# Side-chain changes in a minibinder against a Bacillaceae GAF domain-containing protein

## The binding surface

The binder covers an exposed strand on a GAF domain-containing protein from Bacillaceae, along with the loops and helical segments beside it. This surface offers backbone groups for strand pairing, methionines for nonpolar contact, and long, positively charged side chains. All structures and binding effects described here are computed predictions, not experimental findings.

Target sequence: MNIDILTNLNLRTSSDFSAIAIVDPIHHQIRWRDAVGSINQRYKGMRKMYGSGIIGAVVRHGRLIVIDESVSDAEEKRLQSPIMLAENLYSAIATTIVVNQEAIGGLLVGSRSKRTYLSEDIEYVLEKAKELGLLIENENKSRN

Starting binder, 79 residues: MKETLKEALEDFFRLALAIREKAGPDADTDAWYWVDEEKGEAGFGARLPGQKFKHYFIANSGDSVEEVRAELREILAAQ

Here is the predicted structure of the unmutated complex.
């Protein structure tokens, strides 16, 4: 379980919510697997077109995305992100989770307040996304 | 046979995918839903060709399922 990493993400970045998404382009969807700090559990029944939204964007472009007070179109991007709407998030960091040099999904960390994430927050999220990729890789190897 | 809320939202999603396919790869199409069967609630969000993003909140007691479905079918037919 990746719950310890998600819990530490919330604590170290002063965030309210963190979650792991997996992309499935064959079935035209992005689905959320694990989360800490969910207020309504809507993430479990969520389906989204592959290639769009905050997770789709980080996978497609290979770049970390920050939606917070430092971004002029933050509200527009928030409204297009079902996870941010469902969990009442106003600020978020999203990045890819990579296994065997392939982006298999994303990591999202978010706050229910309007704020600005610091460089050290972003760096911590990037570090933990790499750790999550290694954990998922090890799980895959034990299922051969 | 009564249609469940999840079945309605999956039909919305299927219609949105069909719209994207007919509109072509250059269309800026997006859709998503969530369903909470216990509360009888759902959300559907979409950006369809030529439109800005729209979000619908749907409850079991509302007639909005039929209105949303009709809107999606009209957009699909126009592609």
């Amino acid at each position: 379980m990746n719950i310890d990493i998600l819990t530490n993400l919330n604590l170290r970045t002063s965030s309210d919510f963190s979650a792991i998404a997996i992309v499935d382009p064959i079935h035209h969807q992005i689905r959320w697997r694990d989360a800490v700090g969910s207020i309504n559990q809507r993430y479990k029944g969520m389906r989204k077109m592959y290639g769009s939204g905050i997770i789709g964007a980080v996978v497609r472009h290979g770049r970390l995305i920050v939606i917070d007070e430092s971004v002029s179109d933050a509200e527009e991007k928030r409204l297009q992100s079902p996870i941010m709407l469902a969990e009442n998030l106003y600020s978020a960091i999203a990045t890819t989770i990579v296994v065997n040099q392939e982006a298999i999904g994303g990591l999202l960390v978010g706050s229910r307040s309007k704020r600005t994430y610091l460089s050290e927050d972003i760096e911590y999220v990037l570090e933990k996304a790499k750790e999550l990729g290694l954990l998922i890789e090890n799980e895959n190897k034990s299922r051969n | 046979m009564k249609e469940t809320l999840k079945e309605a939202l999956e039909d919305f999603f299927r219609l949105a995918l069909a719209i994207r396919e007919k509109a072509g790869p250059d269309a800026d199409t997006d859709a998503w839903y969530w369903v909470d069967e216990e509360k009888g609630e759902a959300g559907f969000g979409a950006r369809l060709p030529g439109q800005k993003f729209k979000h619908y909140f749907i409850a079991n007691s509302g007639d909005s399922v039929e209105e949303v479905r009709a809107e999606l079918r009209e957009i699909l037919a126009a592609q």

In the starting design, binder strand 1 pairs with the target strand through backbone hydrogen bonds from A31 to target M49 and from Y33 to target R47. Binder F13, L17 and R20, all on helix 1, gather around target M49, and binder D30 forms a salt bridge with target K48. Binder W32 lies against target K48, P82 and L85, and binder W34 against target R42 and M46.

## The paired strands and their surroundings

Round 1 makes T29V, in the loop leading into binder strand 1. For this binder, the substitution is predicted to help binding greatly. Both side chains rest on target M49, but valine has a methyl in place of the threonine hydroxyl, which plausibly suits a nonpolar neighbor better. Binder V35 gains a backbone hydrogen bond to target G45 and binder F13 reaches target Q29, while some contacts with target S52, Q80 and L85 are lost. T29V is carried forward.

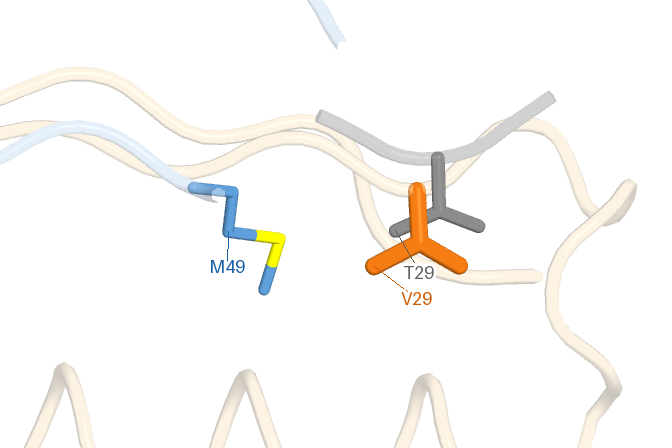
Binder T29V beside target M49, with the old side chain in gray, the new one in orange and the target in blue. The close-ups each come from a single predicted structure, whose polar contacts are dashed; some don't hold up in repeat predictions, and the text doesn't count them.

Round 2 combines A31M and V35I on binder strand 1, and the prediction is probably a much worse binder than the best design so far. Binder A31 and V35 bond through their backbones to target M49 and G45, whereas the variant cannot be placed reliably on the target. Larger side chains may crowd the pairing, although neither substitution is isolated. Both are discarded.

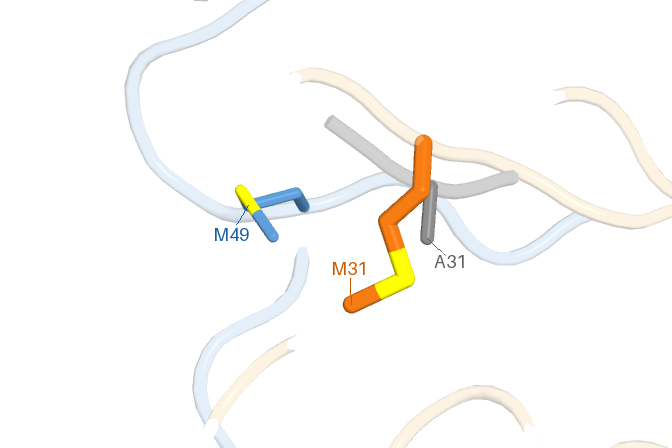
Binder A31M beside target M49.

Round 3 introduces D11E and F12A on binder helix 1, A27K in a loop and H55E on strand 3. Taken as a set, these appear to disfavor predicted binding. None of these positions holds a steady target contact before or after, yet binder F13 loses target R47 and binder V29 loses target M49. An indirect effect, perhaps through the binder's own packing, seems likely. The set is dropped.

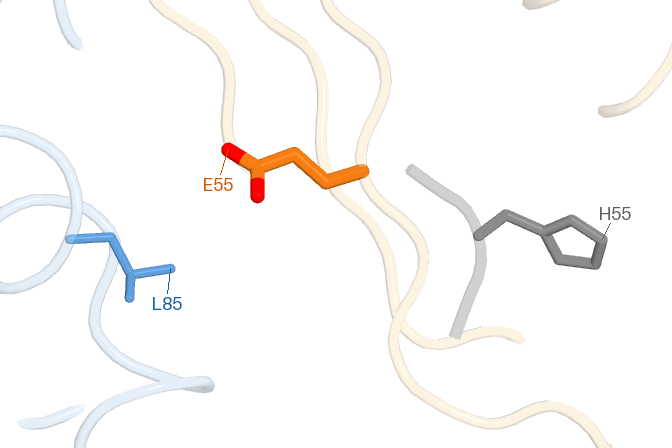
Binder H55E and target L85, with the old binder laid onto the new pose.

Round 4 makes L17V on binder helix 1, A31S and D36N on strand 1, and K54N on strand 3. The computed outcome, relative to the best design so far, is a loss. The shorter V17 keeps target H28 but no longer reaches target M49, while S31 preserves the backbone bond. N36 gives up a marginal contact with target Q41, position 54 remains out of contact, and binder F13 loses target R47. Thinner nonpolar coverage may be responsible, and nothing is kept.

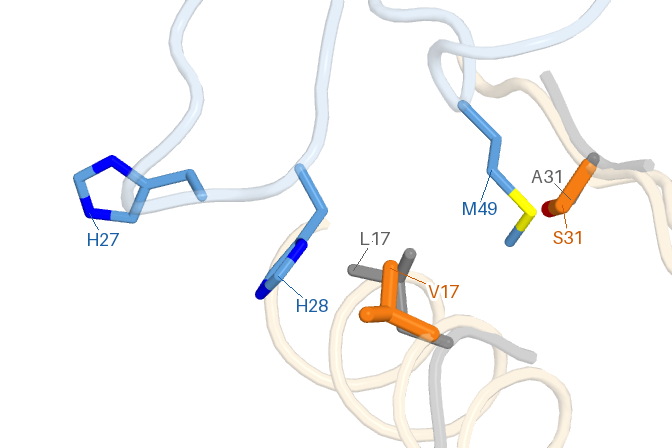
Binder L17V and A31S with target H27, H28 and M49.

## Helix 1 and the patch around target Q80

Round 5 pairs F13I on binder helix 1 with E41T on strand 2. For this binder, the pair is predicted to hinder binding severely. Binder F13 spans target Q29, R47, K48 and M49, and binder E41 grazes target R42; after the change, no dependable bound arrangement emerges. A shorter, beta-branched isoleucine may cover that patch poorly, but E41T could also contribute. The pair is rejected.

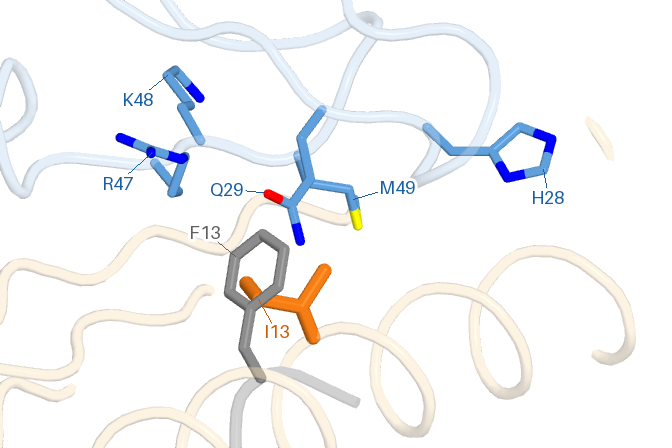
Binder F13I with target H28, Q29, R47, K48 and M49.

Round 6 changes the binder at E21Y on helix 1, R47Q on strand 2, and K54N and Y56V on strand 3. As modelled, this is probably a far worse binder. Light contacts from binder R47 to target Q80 and from binder Y56 to target L85 disappear, and positions 21 and 54 engage the target in neither form. These small differences do not explain so large a decline. The set is not retained.

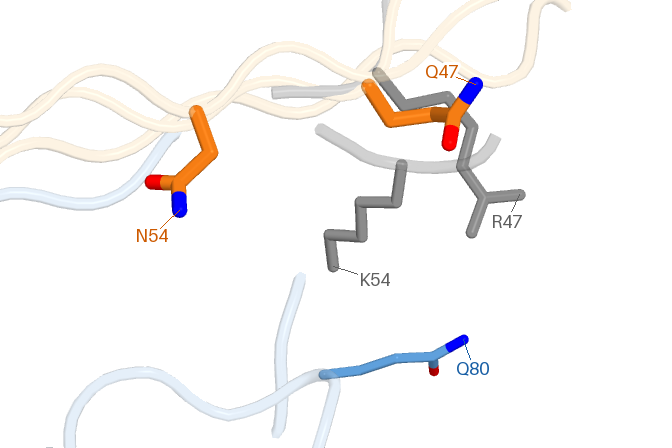
Binder R47Q and K54N with target Q80.

Round 7 makes L17A on binder helix 1 and Y33L on strand 1. Together they appear, in the prediction, to disfavor binding strongly. Binder L17 contacts target H28 and M49, and binder Y33 lies along target R47 as well as bonding to its backbone. The variant has no trustworthy placement. Both replacements reduce contact surface, and leucine lacks the aromatic face that often suits arginine, so either could be the cause. Neither is kept.

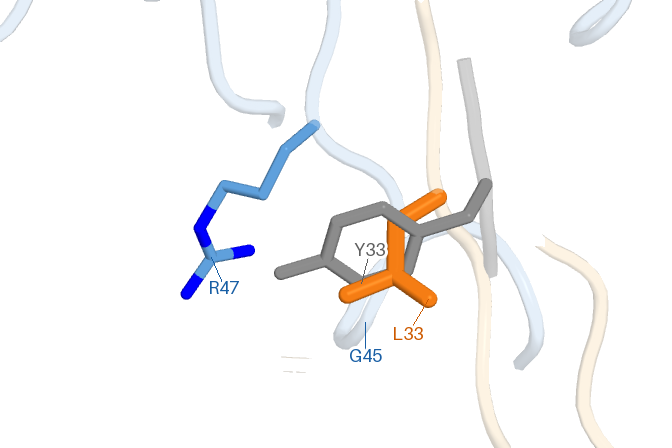
Binder Y33L with target G45 and R47.

Round 8 tests F13M alone on binder helix 1. Against the best design so far, the predicted outcome is a large loss. Methionine retains target Q29, K48 and M49 but misses target R47, and binder L17 slips off target M49. Binder K6 also comes near the like-charged target R47. New hydrogen bonds, from binder E10 to target Q29 and from binder R47 to target Q80, apparently do not compensate, and this variant is set aside.

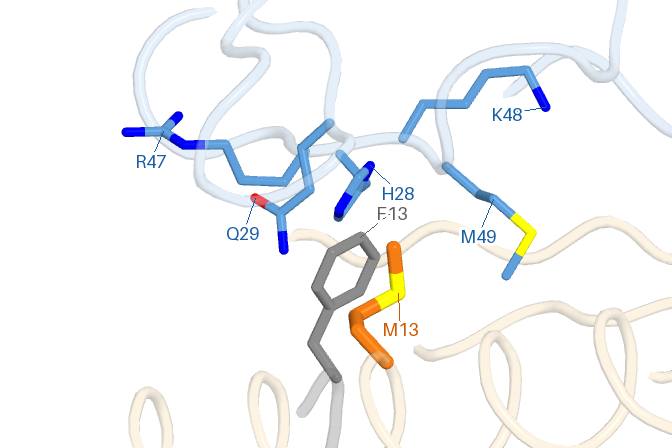
Binder F13M with target H28, Q29, R47, K48 and M49.

Round 9 repeats F13M and adds F53Y in a binder loop. For this binder, the combination is predicted to help binding. M13 now covers the same target residues as F13, including target R47. Binder Y53 lightly touches target K48 and Q80, where F53 has no steady contact in the best design so far. Since only F53Y separates this variant from round 8, it accounts for the reversal, perhaps because its hydroxyl suits those polar neighbors and steadies the complex. This does not show that methionine outperforms phenylalanine at position 13. Both substitutions join T29V.

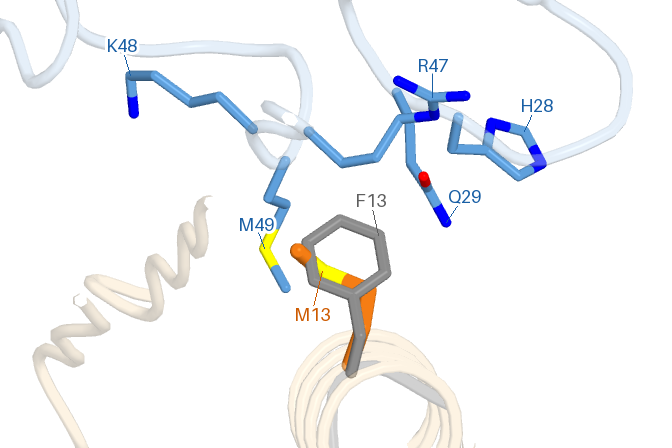
Binder F13M among target H28, Q29, R47, K48 and M49.

## The contacts along target R47 to S52

Round 10 introduces A16G and L17E on binder helix 1, Y33Q on strand 1 and E41Y on strand 2. The expected result is probably a much weaker binder. Beforehand, binder L17 and, marginally, A16 touch target M49, binder Y33 covers target R47, and binder E41 just reaches target R42. Afterward, the binding geometry is unresolved. Glycine may loosen the helix, and glutamate is a poor chemical match for methionine, but the effects cannot be separated. All are dropped.

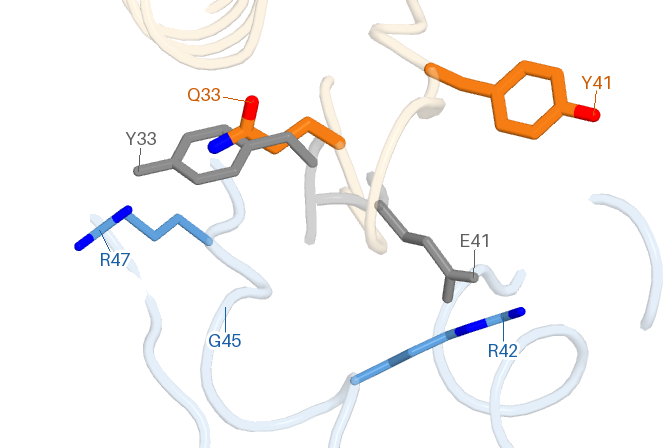
Binder Y33Q and E41Y with target R42, G45 and R47.

Round 11 makes L17F and R20E on binder helix 1, with D30N and Y33L on strand 1. As a group, they appear to disfavor modelled binding heavily. No reliable complex is obtained, so the new contacts are unknown. Binder R20 ordinarily rests on target M49 and bonds to the backbone of target Y50, a donor role that glutamate cannot fill. Binder D30 engages target K48 and S52, and asparagine lacks the charge for the salt bridge. Altered packing at positions 17 and 33 may add to the cost. The group is rejected.

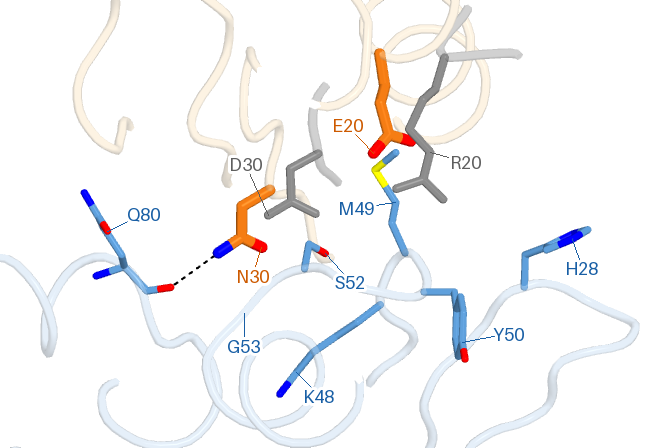
Binder D30N and R20E with target residues including K48, M49, Y50 and S52.

## The interface rim and the scaffold behind it

Round 12 pairs A27S in a binder loop with G43A on strand 2. Compared with the best design so far, the predicted outcome is a wash. Neither position has a lasting target contact in either form, which is consistent with these small changes being tolerated. The best design so far is unchanged.

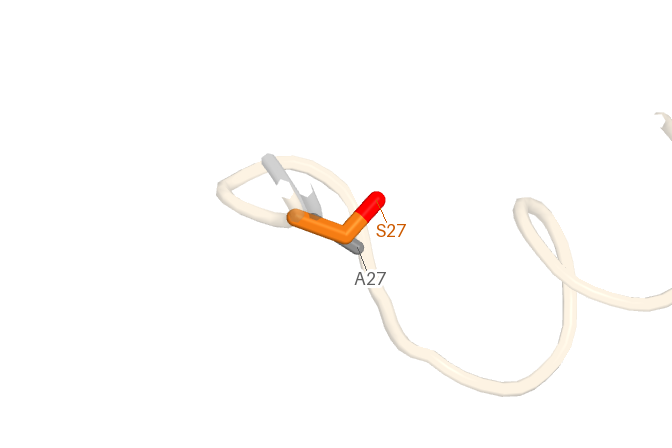
Binder A27S, with no target residue near enough to draw.

Round 13 makes S64I on binder helix 2. For this binder, it is predicted to hinder binding sharply. Neither serine nor isoleucine contacts the target here. Elsewhere, binder M13 loses target R47, binder K6 approaches that same arginine, and binder E10 bonds to target Q29. The contacts do not reveal how position 64 produces this shift. The variant is not adopted.

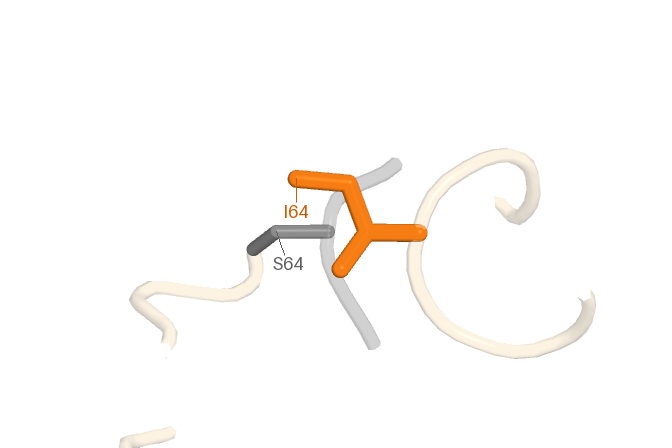
Binder S64I, with no target residue near enough to draw.

Round 14 combines L17Q on binder helix 1, V29A and Y53I in loops, and E74A on helix 2. The prediction marks this as probably a far poorer binder. Q17 still lies against target M49, and A29 keeps a faint contact there while also brushing target S52. I53 loses the light contacts with target K48 and Q80, and position 74 stays uninvolved. The shifts of round 13 recur, and binder V35 settles against target G45. Losing the tyrosine and some nonpolar surface may both matter. Nothing is carried forward.

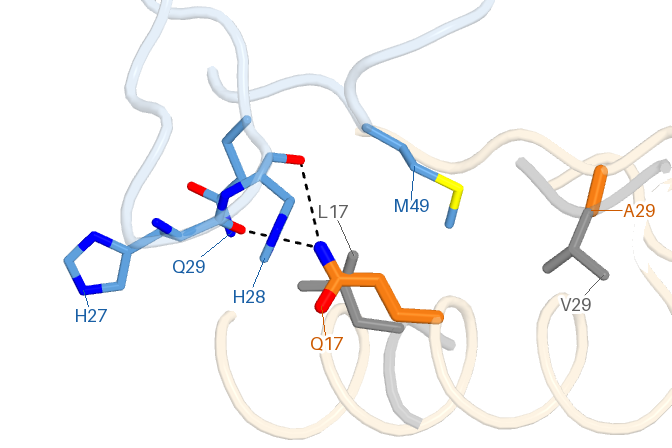
Binder L17Q and V29A with target H27, H28, Q29 and M49.

Round 15 makes A27S and A59K, both in binder loops. Taken together, they appear to disfavor computed binding by a wide margin. Neither site meets the target before or after. The shifts of round 13 appear again, and binder D30 adds packing against target S52. Because A27S is tolerated in round 12, A59K is the likelier cause, possibly by adding positive charge to a binder facing a basic surface. The pair is discarded.

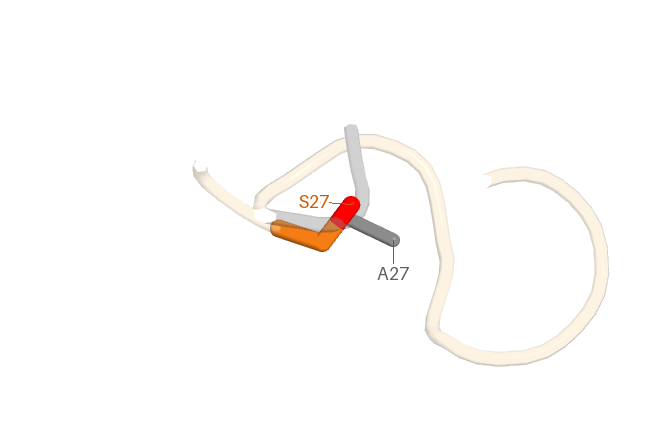
Binder A27S, with no target residue within drawing range.

Round 16 brings together A27S and K39E in binder loops, G43A on strand 2 and S64I on helix 2. With the best design so far as the comparison, the predicted outcome is a gain. None of these positions contacts the target steadily in either form, but binder E41 now forms a salt bridge with target R42, and binder D30 fits against target S52.

Binder M13 again loses target R47 and binder K6 again approaches it, so those shifts alone cannot explain the earlier losses. Nor is S64I unfavorable in every setting. K39E, the only previously untested member, may improve charge complementarity, but no variant isolates it. All four substitutions are kept.

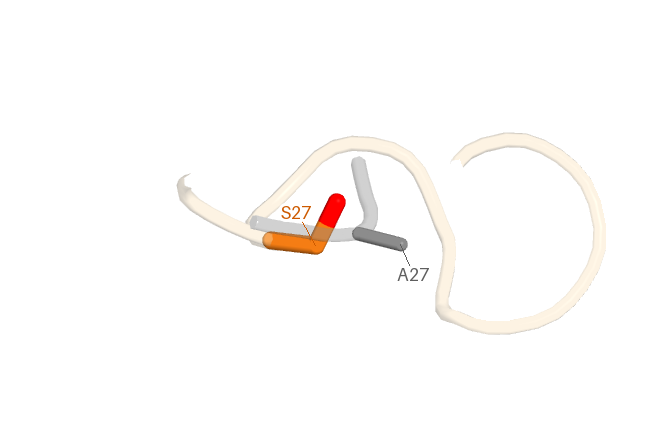
Binder A27S, with no target residue close enough to show.

## The complete interface

The best design overall comes from round 16 and carries F13M, A27S, T29V, K39E, G43A, F53Y and S64I. It is predicted to bind far better than the starting design, and its interface is modelled with confidence.

Final binder: MKETLKEALEDFMRLALAIREKAGPDSDVDAWYWVDEEEGEAAFGARLPGQKYKHYFIANSGDIVEEVRAELREILAAQ

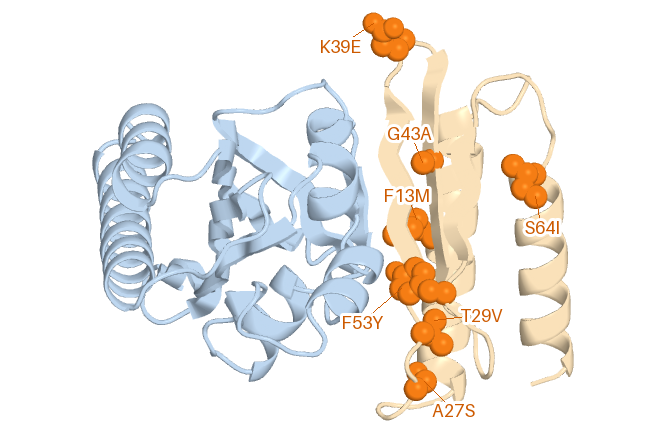
The final complex, with the target in pale blue, the binder in pale orange and side chains that differ from the start as orange spheres.

The predictions favor a binder strand whose backbone at positions 31, 33 and 35 pairs with target M49, R47 and G45. The favored designs keep a small side chain at binder position 31, an aspartate at 30 for target K48 and S52, and a tyrosine at 33 against target R47, although these are only varied in combination. Binder W32 and W34 supply broad packing and remain untested.

Around target M49 and H28, the predictions favor nonpolar cover from the binder: valine at 29, the clearest single improvement, leucine at 17, and phenylalanine or methionine at 13. Methionine fares well only alongside tyrosine at binder position 53, near target Q80. At the margins, the best design has binder R20 bonding to the backbone of target Y50 and binder E41 pairing with target R42.

The predictions disfavor combinations that enlarge binder positions 31 and 35, make position 17 smaller or polar, remove the ring at 33, or alter the charges at 20 and 30. Added positive charge may also be unwelcome against this basic surface. Positions outside the interface can shift predicted binding substantially, so each substitution is best judged in the sequence that will carry it.